Substitutions in an antibody Fv directed at Helicobacter acyl carrier protein

The target is acyl carrier protein from Helicobacter, a small protein that carries growing acyl chains during fatty acid synthesis. The site is largely helical, with adjoining loops, and mixes nonpolar, polar and charged residues.

Target sequence: MEIVEKLFQEIGREDVTRDMEDLLEDGIIDSVDVIAFLSAAEKYYNKPISADFIEFDSFSNFANIRAMLDRALQGQ

Starting Fv: VH: QVQLQQPGAELVMPGASVKLSCKASGYTSSKSSWHWVKQRPGEGLEWIGEIDTEDGNTNDNQKFKGKATLTVDKSSSTAYMQLSSLTSEDSAVYYCAREEYVTILTINMGYWGQGTSVTVSS VL: DIQMTQSPSSLSASLGGKVTITCKASQDILLIVAWYQHKPGKGPRLLIHYRGALAPGIPSRFSGSGSGRDYSFSISNLEPVDIATYYCLQWFRPNTFGAGTKLELK

The two are predicted to dock like this:
């Protein structure tokens, strides 16, 4: 199971799938979903995720979310 | 610098309605909700509900269904809460609040008004 | 709805001391808790936002911690300006304040 899918499942958003685009821009996910996702990711990796790695388009799609996670986790 | 302006006080008759306002200035994000919070004398804070600025959708505390109606006027950067069928239980301070954003990260209720004191006369 | 059980309802402490306030959620809230200070005649003030982060301009003698359902808020090196009522807020789904803790100085 792809990790971004798993993390959305952890926050109760099994309805968010890898083929979706403009997730935040189109209101498919909201700001609380973003925060919950980050909390689930920190729990999974047992590492903090700094807001410095979060860009305006970081939550637009799975590829962008994965790139954000890669940037945030490599610096630790 | 963000400010949320609320009238200081409202004196109203039982059974009437009152429409409370909250005007934002210095706020730059178009993506945020307006929140309303009640505090009766000697009691704690109680969340009433929120309204999305862009689509007007609300998320309400079920306890206030039928009591509070939330609206927003985007052009004036003003949110409103109408309280209907007023009783002494509605005598309270009512706060408005807005989310703070850092990039796309939301900080819930980071900005607050000073509150409007509503007194329902006997 | 998610319930927040805040303890204690009131406490007294000495200047320079440390106090700890707790909130227990009725379910996992994924660190999506905030802590507010409220003084009479003023709007509430955000102290700690999600994941224990200090709000801008809040001194480090305030701290928040916890996970799952169990969360704590502490004030060290107490000052007279800390006399207030303190509230936790879960904002995972949708928003619930704790009942509040009134802090008094001895």
């Amino acid at each position: 199971m792809e990790i971004v899918e798993k993390l959305f499942q952890e926050i109760g958003r099994e309805d968010v799938t890898r083929d979706m685009e403009d997730l935040l821009e189109d209101g498919i996910i909201d700001s609380v979903d973003v925060i919950a996702f980050l909390s689930a990711a920190e729990k999974y990796y047992n590492k903090p995720i700094s807001a410095d790695f979060i860009e305006f388009d970081s939550f637009s799609n799975f590829a962008n979310i994965r790139a954000m996670l890669d940037r945030a986790l490599q610096g630790q | 610098q963000v400010q949320l302006q609320q009238p200081g006080a409202e004196l109203v008759m039982p059974g009437a309605s009152v429409k409370l306002s909250c005007k934002a200035s210095g706020y730059t994000s178009s993506k945020s909700s307006w929140h309303w919070v009640k505090q009766r004398p000697g009691e704690g804070l109680e969340w009433i509900g929120e309204i999305d600025t862009e689509d007007g959708n609300t998320n309400d505390n079920q306890k206030f269904k039928g009591k509070a109606t939330l609206t927003v006027d985007k052009s004036s950067s003003t949110a409103y809460m109408q309280l209907s069928s007023l009783t002494s239980e509605d005598s309270a301070v009512y706060y408005c609040a807005r989310e703070e954003y850092v990039t796309i990260l939301t900080i819930n209720m980071g900005y607050w008004g000073q509150g409007t004191s509503v007194t329902v006369s006997s | 709805d998610i319930q927040m059980t805040q303890s204690p309802s009131s406490l007294s402490a000495s200047l320079g001391g440390k106090v700890t306030i707790t909130c227990k959620a009725s379910q996992d809230i994924l660190l999506i808790v905030a802590w507010y200070q409220h003084k009479p005649g003023k709007g509430p003030r955000l102290l700690i936002h999600y994941r224990g982060a200090l709000a801008p301009g809040i001194p480090s003698r305030f701290s928040g911690s916890g996970s799952g359902r169990d969360y704590s808020f502490s004030i060290s090196n107490l000052e007279p300006v800390d006399i207030a009522t303190y509230y936790c807020l879960q904002w995972f789904r949708p928003n619930t304040f704790g009942a509040g803790t009134k802090l008094e100085l001895k």

All structures and effects on binding are computed, not measured. Residues are numbered sequentially along each chain, not by an antibody scheme. Each variant is made from and compared with the parent, the best design up to that point.

(1) Arginine is placed at light-chain Leu30, which lies against target Ile11 and Ala36 and forms a backbone hydrogen bond with Ser39. Predicted binding goes down, and the parent is kept. Arginine retains the Ala36 and Ser39 contacts but trades Ile11 for a hydrogen bond to the backbone of target Glu10, which probably does not repay the lost nonpolar packing.

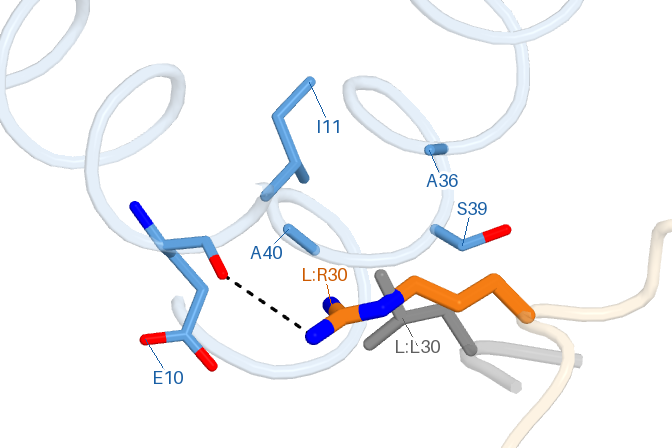
Arginine (orange) in place of light-chain Leu30 (gray), with target Glu10, Ile11, Ala36 and Ser39 (blue). These views use one predicted model apiece and draw its polar contacts as dashes; the text follows the consensus of the predictions, so the two can differ.

(2) Histidine replaces light-chain Tyr50, which touches target Ile35, and leucine replaces light-chain Arg51, which forms a salt bridge with target Glu42 and a hydrogen bond to the Ile49 backbone. The computed outcome is a loss of engagement, and neither substitution is kept. Histidine still meets Ile35, whereas leucine finds no lasting partner. The missing salt bridge is a likely cause, although the two effects are not separated.

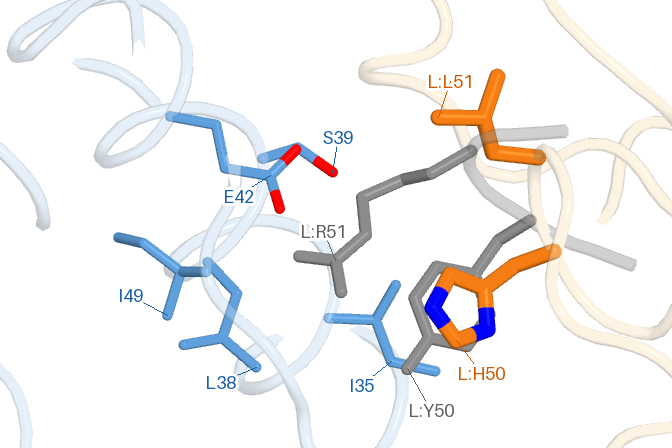
Histidine and leucine in place of light-chain Tyr50 and Arg51, with target Ile35, Glu42 and Ile49.

(3) Tryptophan takes the place of heavy-chain Thr103, a CDR-H3 residue resting on target Glu55 and Phe56. The binder is expected to bind more tightly, and this variant becomes the parent. Tryptophan contacts target Ile54 and Glu55, while heavy-chain Ile104 loses target Leu24 and Ile54. The broad indole may cover this edge of the site better than threonine.

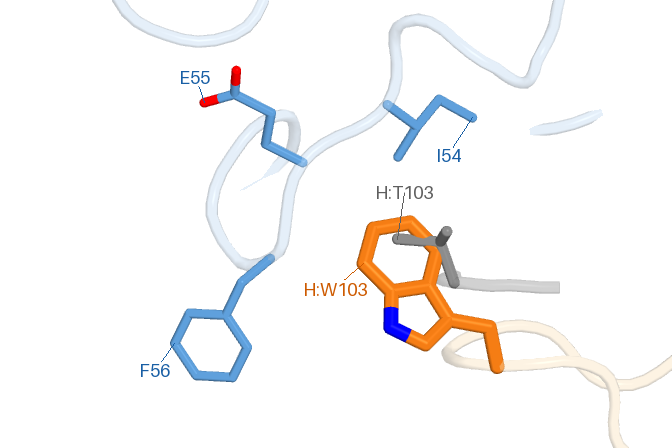
Tryptophan in place of heavy-chain Thr103, with target Ile54, Glu55 and Phe56.

(4) Phenylalanine replaces light-chain Leu30, on target Ile11 and Ala36, and lysine replaces light-chain Arg51, the partner of target Glu42 and the Ile49 backbone. Predicted affinity improves, and both substitutions are carried forward. Phenylalanine adds packing against target Glu10, and lysine preserves both polar interactions. Light-chain Leu31 and Phe92 gain contact with target Ser39 and Val32, respectively, while heavy-chain Trp103 loses its contacts and light-chain Asp28 its salt bridge to target Lys43. Broader light-chain packing may explain the gain, but neither substitution can be credited alone.

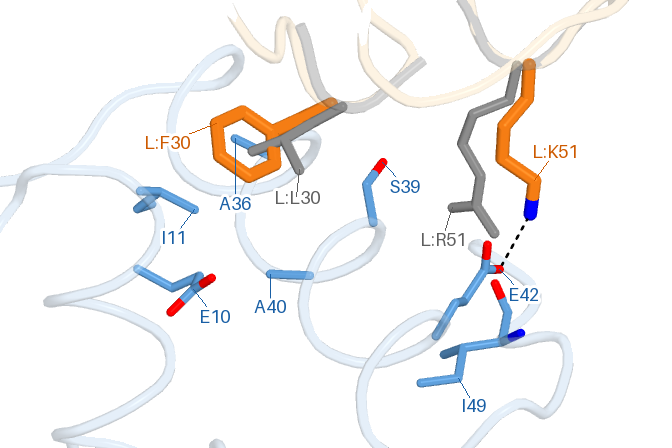
Phenylalanine and lysine in place of light-chain Leu30 and Arg51, with target Glu10, Ile11, Ala36 and Glu42.

(5) Glycine replaces light-chain Ile32, which sits on target Ile35 and Ala36, and lysine replaces light-chain Arg93, which forms a salt bridge with target Asp33 near the like-charged target Arg13. The modelled complex is far weaker, and the parent stands. No reliable pose emerges, so new contacts cannot be assigned. Glycine presumably removes nonpolar packing, and lysine may not reproduce the hydrogen-bonding geometry of arginine.

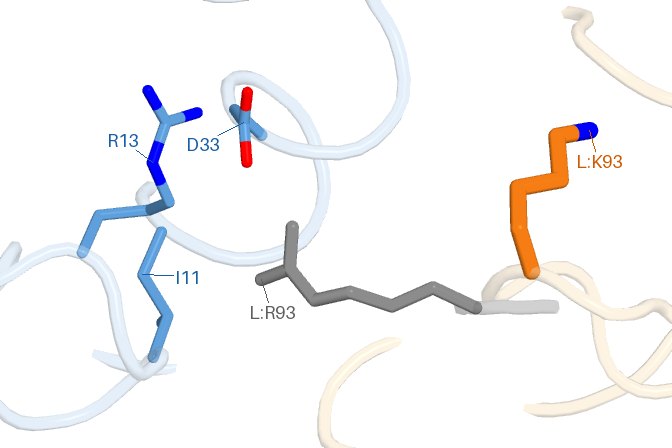
Lysine in place of light-chain Arg93, superposed on the parent's pose, with target Ile11, Arg13 and Asp33.

(6) Tyrosine replaces light-chain Phe30, on target Glu10, Ile11 and Ala36, and phenylalanine replaces light-chain Leu31, on target Ser39. Computed binding goes down, and the parent is retained. Tyrosine exchanges packing on Glu10 for a hydrogen bond to its backbone, and the new phenylalanine only grazes Ser39. Either the added hydroxyl or a bulky ring beside the small serine could be responsible.

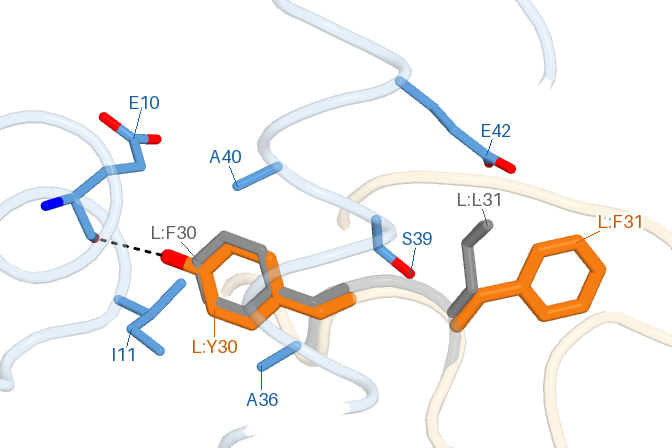
Tyrosine and phenylalanine in place of light-chain Phe30 and Leu31, with target Glu10, Ile11, Ala36 and Ser39.

(7) Proline replaces heavy-chain Leu105, which contacts target Ser31 and Val34, and histidine replaces light-chain Phe92, which covers target Val32 and Ala36. The predicted result is a loss of engagement, so neither is adopted. Proline meets target Ile35 instead, and histidine turns to target Ile11, touching it and hydrogen-bonding to its backbone. Contacts gained elsewhere apparently do not offset the lost packing and the loss of the backbone hydrogen bond between heavy-chain Thr106 and target Ser31.

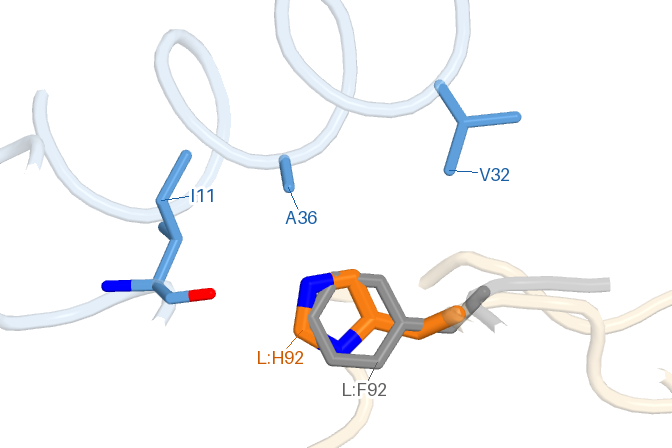
Histidine in place of light-chain Phe92, with target Ile11, Val32 and Ala36.

(8) Phenylalanine replaces light-chain Ile32, on target Ile35 and Ala36, and isoleucine replaces light-chain Arg93, the partner of target Asp33. The binder is expected to bind much less tightly, and the parent is kept. The variant cannot be placed on the target with confidence. A ring may crowd the helix face, and isoleucine cannot form a salt bridge, but their shares in the loss are unknown.

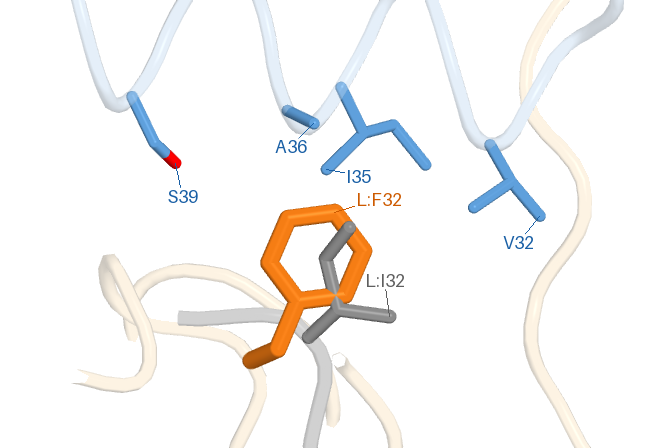
Phenylalanine in place of light-chain Ile32, with target Val32, Ile35, Ala36 and Ser39.

(9) Alanine replaces both light-chain Leu31, on target Ser39, and light-chain Lys51, which engages target Glu42 and the Ile49 backbone. Predicted affinity is reduced, and the parent stands. The first alanine scarcely reaches Ser39, and the second makes no consistent contact. As in variant 2, the loss suggests that a positive charge opposite Glu42 is useful.

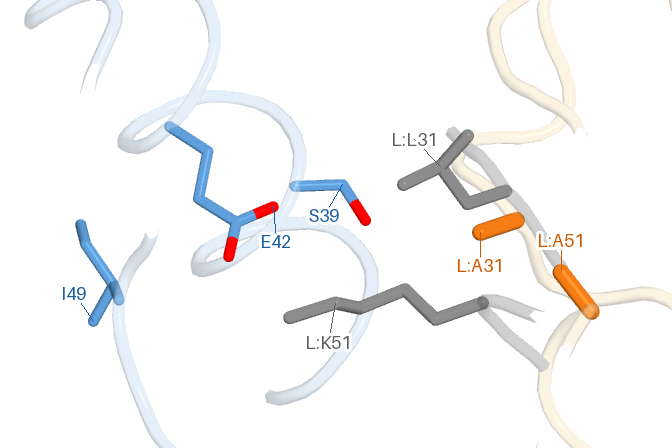
Alanines in place of light-chain Leu31 and Lys51, with target Ser39, Glu42 and Ile49.

(10) Tyrosine replaces light-chain Leu31, on target Ser39, and glycine replaces light-chain Phe92, on target Val32 and Ala36. When these are introduced, the modelled complex is far weaker, and both are discarded. Tyrosine still lies against Ser39, but glycine has no stable contact. Removal of the ring from a nonpolar patch seems the likelier cause, though it is not tested alone.

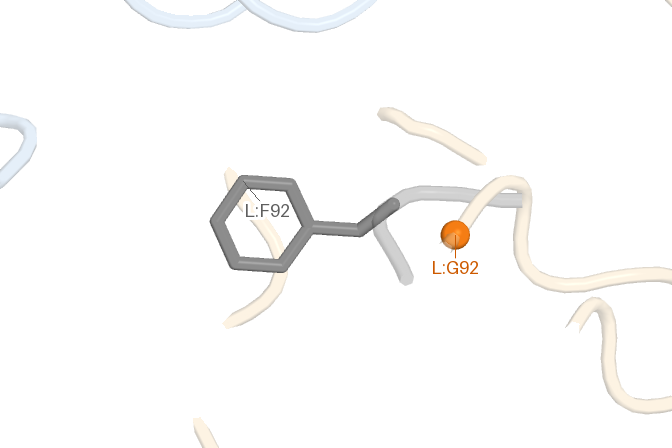
Glycine in place of light-chain Phe92, with the parent superposed on the variant's pose and no target residue near enough to draw.

(11) Phenylalanine takes the place of heavy-chain Leu105, which touches target Ser31 and Val34. Predicted binding stays about level, and the parent is retained. The ring contacts target Val34, Ile35 and Leu38, and heavy-chain Trp103 regains target Ile54 and Glu55. These additions bring no clear benefit, suggesting that leucine already supplies enough nonpolar bulk.

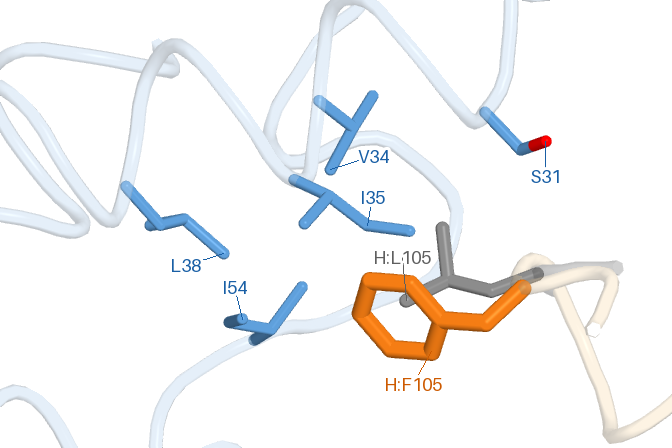
Phenylalanine in place of heavy-chain Leu105, with target Ser31, Val34, Ile35 and Leu38.

(12) Isoleucine replaces light-chain Leu31, on target Ser39, and tyrosine replaces light-chain Trp91, which spans target Val32 and Ile35. The computed outcome is poorer engagement, and neither is kept. Isoleucine only brushes Ser39, tyrosine hardly meets Val32, and light-chain Phe92 also loses Val32. The smaller ring probably covers this patch less well, although the isoleucine may contribute.

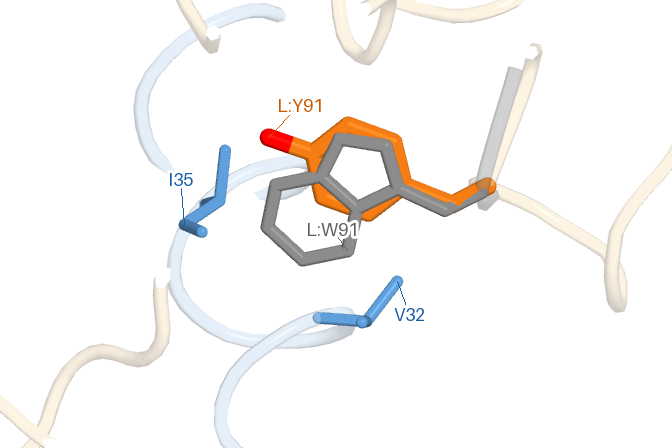
Tyrosine in place of light-chain Trp91, with target Val32 and Ile35.

(13) Proline replaces heavy-chain Ile104, on target Ile54, and glutamine replaces light-chain Leu31, on target Ser39. The binder is expected to bind more tightly, and this variant becomes the parent. Proline keeps the Ile54 contact, glutamine forms a hydrogen bond with Ser39, and heavy-chain Leu105 gains target Ile35. An amide plausibly suits the polar serine better than a hydrocarbon side chain does.

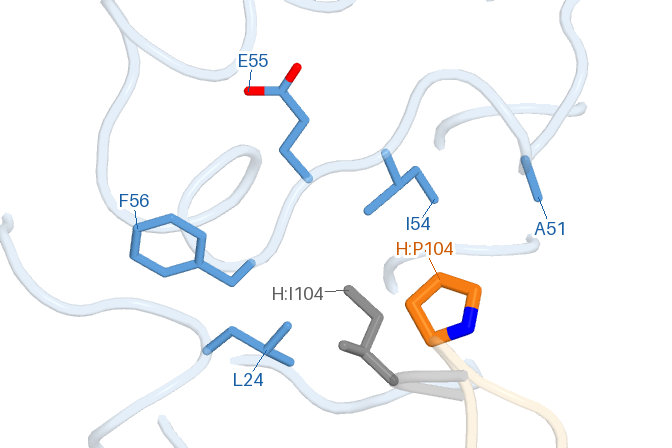
Proline in place of heavy-chain Ile104, with target Leu24, Ile54 and Phe56.

(14) Isoleucine returns in place of heavy-chain Pro104, which rests on target Ile54. Predicted affinity is essentially unchanged, and the parent keeps proline. Isoleucine touches target Ile54 and Phe56, while heavy-chain Leu105 loses target Ile35. Because the reversal matters little, light-chain Gln31 probably accounts for most of the gain in variant 13.

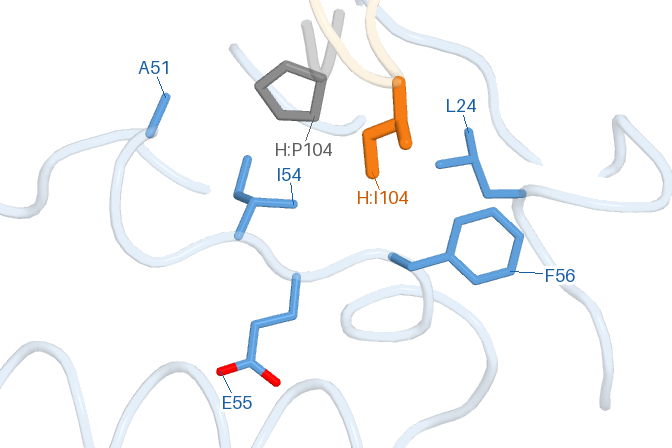
Isoleucine in place of heavy-chain Pro104, with target Leu24, Ile54 and Phe56.

(15) Valine replaces light-chain Phe30, which covers target Glu10, Ile11, Ala36 and Ala40, and tyrosine replaces light-chain Arg93, which engages target Asp33 and the Ile11 backbone. The modelled complex is much weaker, and the parent stands. Valine keeps only Ala36 and the backbone hydrogen bond to target Ser39, tyrosine has no persistent partner, and light-chain Phe92 loses Ala36. Reduced packing and the broken salt bridge may both contribute.

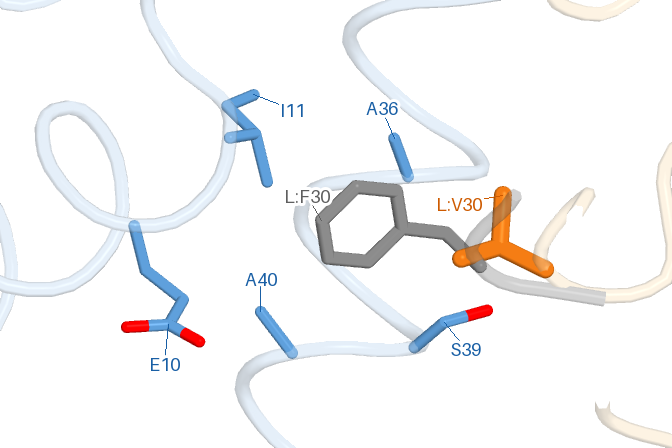
Valine in place of light-chain Phe30, with target Glu10, Ile11, Ala36 and Ala40.

(16) Threonine replaces light-chain Ile32, on target Val32, Ile35 and Ala36, and tryptophan replaces light-chain Phe92, on target Val32 and Ala36. Predicted binding goes down sharply, and neither is adopted. Threonine retains only Ile35, whereas tryptophan preserves the old ring's contacts. Light-chain Phe30 loses target Glu10 and Ser39, although light-chain Arg93 gains a salt bridge to target Asp30. A smaller, polar residue probably suits this nonpolar face poorly, and the larger ring may also disturb its neighbours.

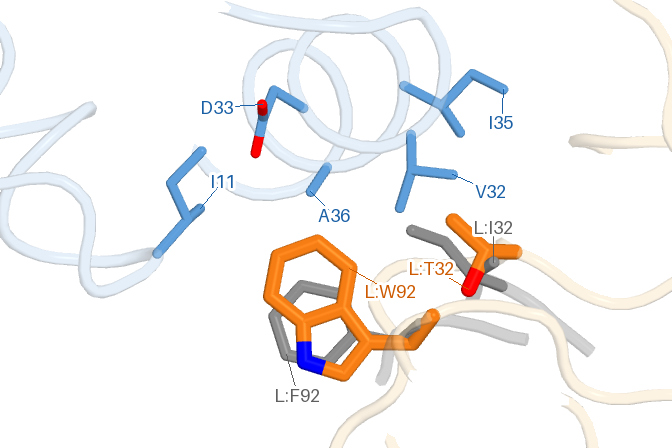
Threonine and tryptophan in place of light-chain Ile32 and Phe92, with target Val32, Ile35 and Ala36.

The best design is variant 13, which has a confidently modelled interface and is predicted to bind far better than the starting Fv. It carries heavy-chain Trp103 and Pro104 and light-chain Phe30, Gln31 and Lys51.

Final Fv: VH: QVQLQQPGAELVMPGASVKLSCKASGYTSSKSSWHWVKQRPGEGLEWIGEIDTEDGNTNDNQKFKGKATLTVDKSSSTAYMQLSSLTSEDSAVYYCAREEYVWPLTINMGYWGQGTSVTVSS VL: DIQMTQSPSSLSASLGGKVTITCKASQDIFQIVAWYQHKPGKGPRLLIHYKGALAPGIPSRFSGSGSGRDYSFSISNLEPVDIATYYCLQWFRPNTFGAGTKLELK

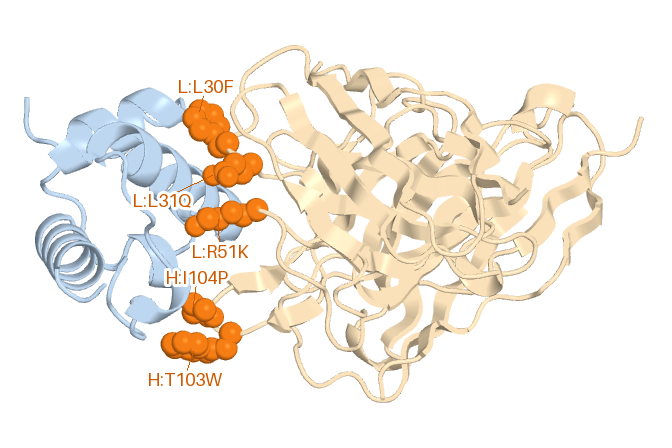
The final complex, with the target pale blue, the binder pale orange and side chains that differ from the start as orange spheres.

The predictions favor nonpolar cover of target Val32, Ile35 and Ala36 by light-chain Ile32 and the aromatic light-chain Tyr50, Trp91 and Phe92, extended toward target Ile11 by light-chain Phe30. Around this core they favor matched polar partners: light-chain Gln31 for target Ser39, lysine or arginine at light-chain position 51 for target Glu42, and light-chain Arg93 for target Asp33. In the heavy chain, Thr106 supplies a backbone hydrogen bond to target Ser31, position 104 accepts proline or isoleucine, and position 105 accepts leucine or phenylalanine. Tryptophan is favored over threonine at heavy-chain position 103, although it makes no steady contact in the final model.

The predictions disfavor arginine at light-chain position 30, loss of the charge at light-chain position 51, and smaller side chains at light-chain positions 91 and 92. The largest computed losses accompany replacement of light-chain Ile32 or Arg93, or removal of the light-chain Phe92 ring. Most of these substitutions are tested in pairs, so the contribution of each position remains an inference.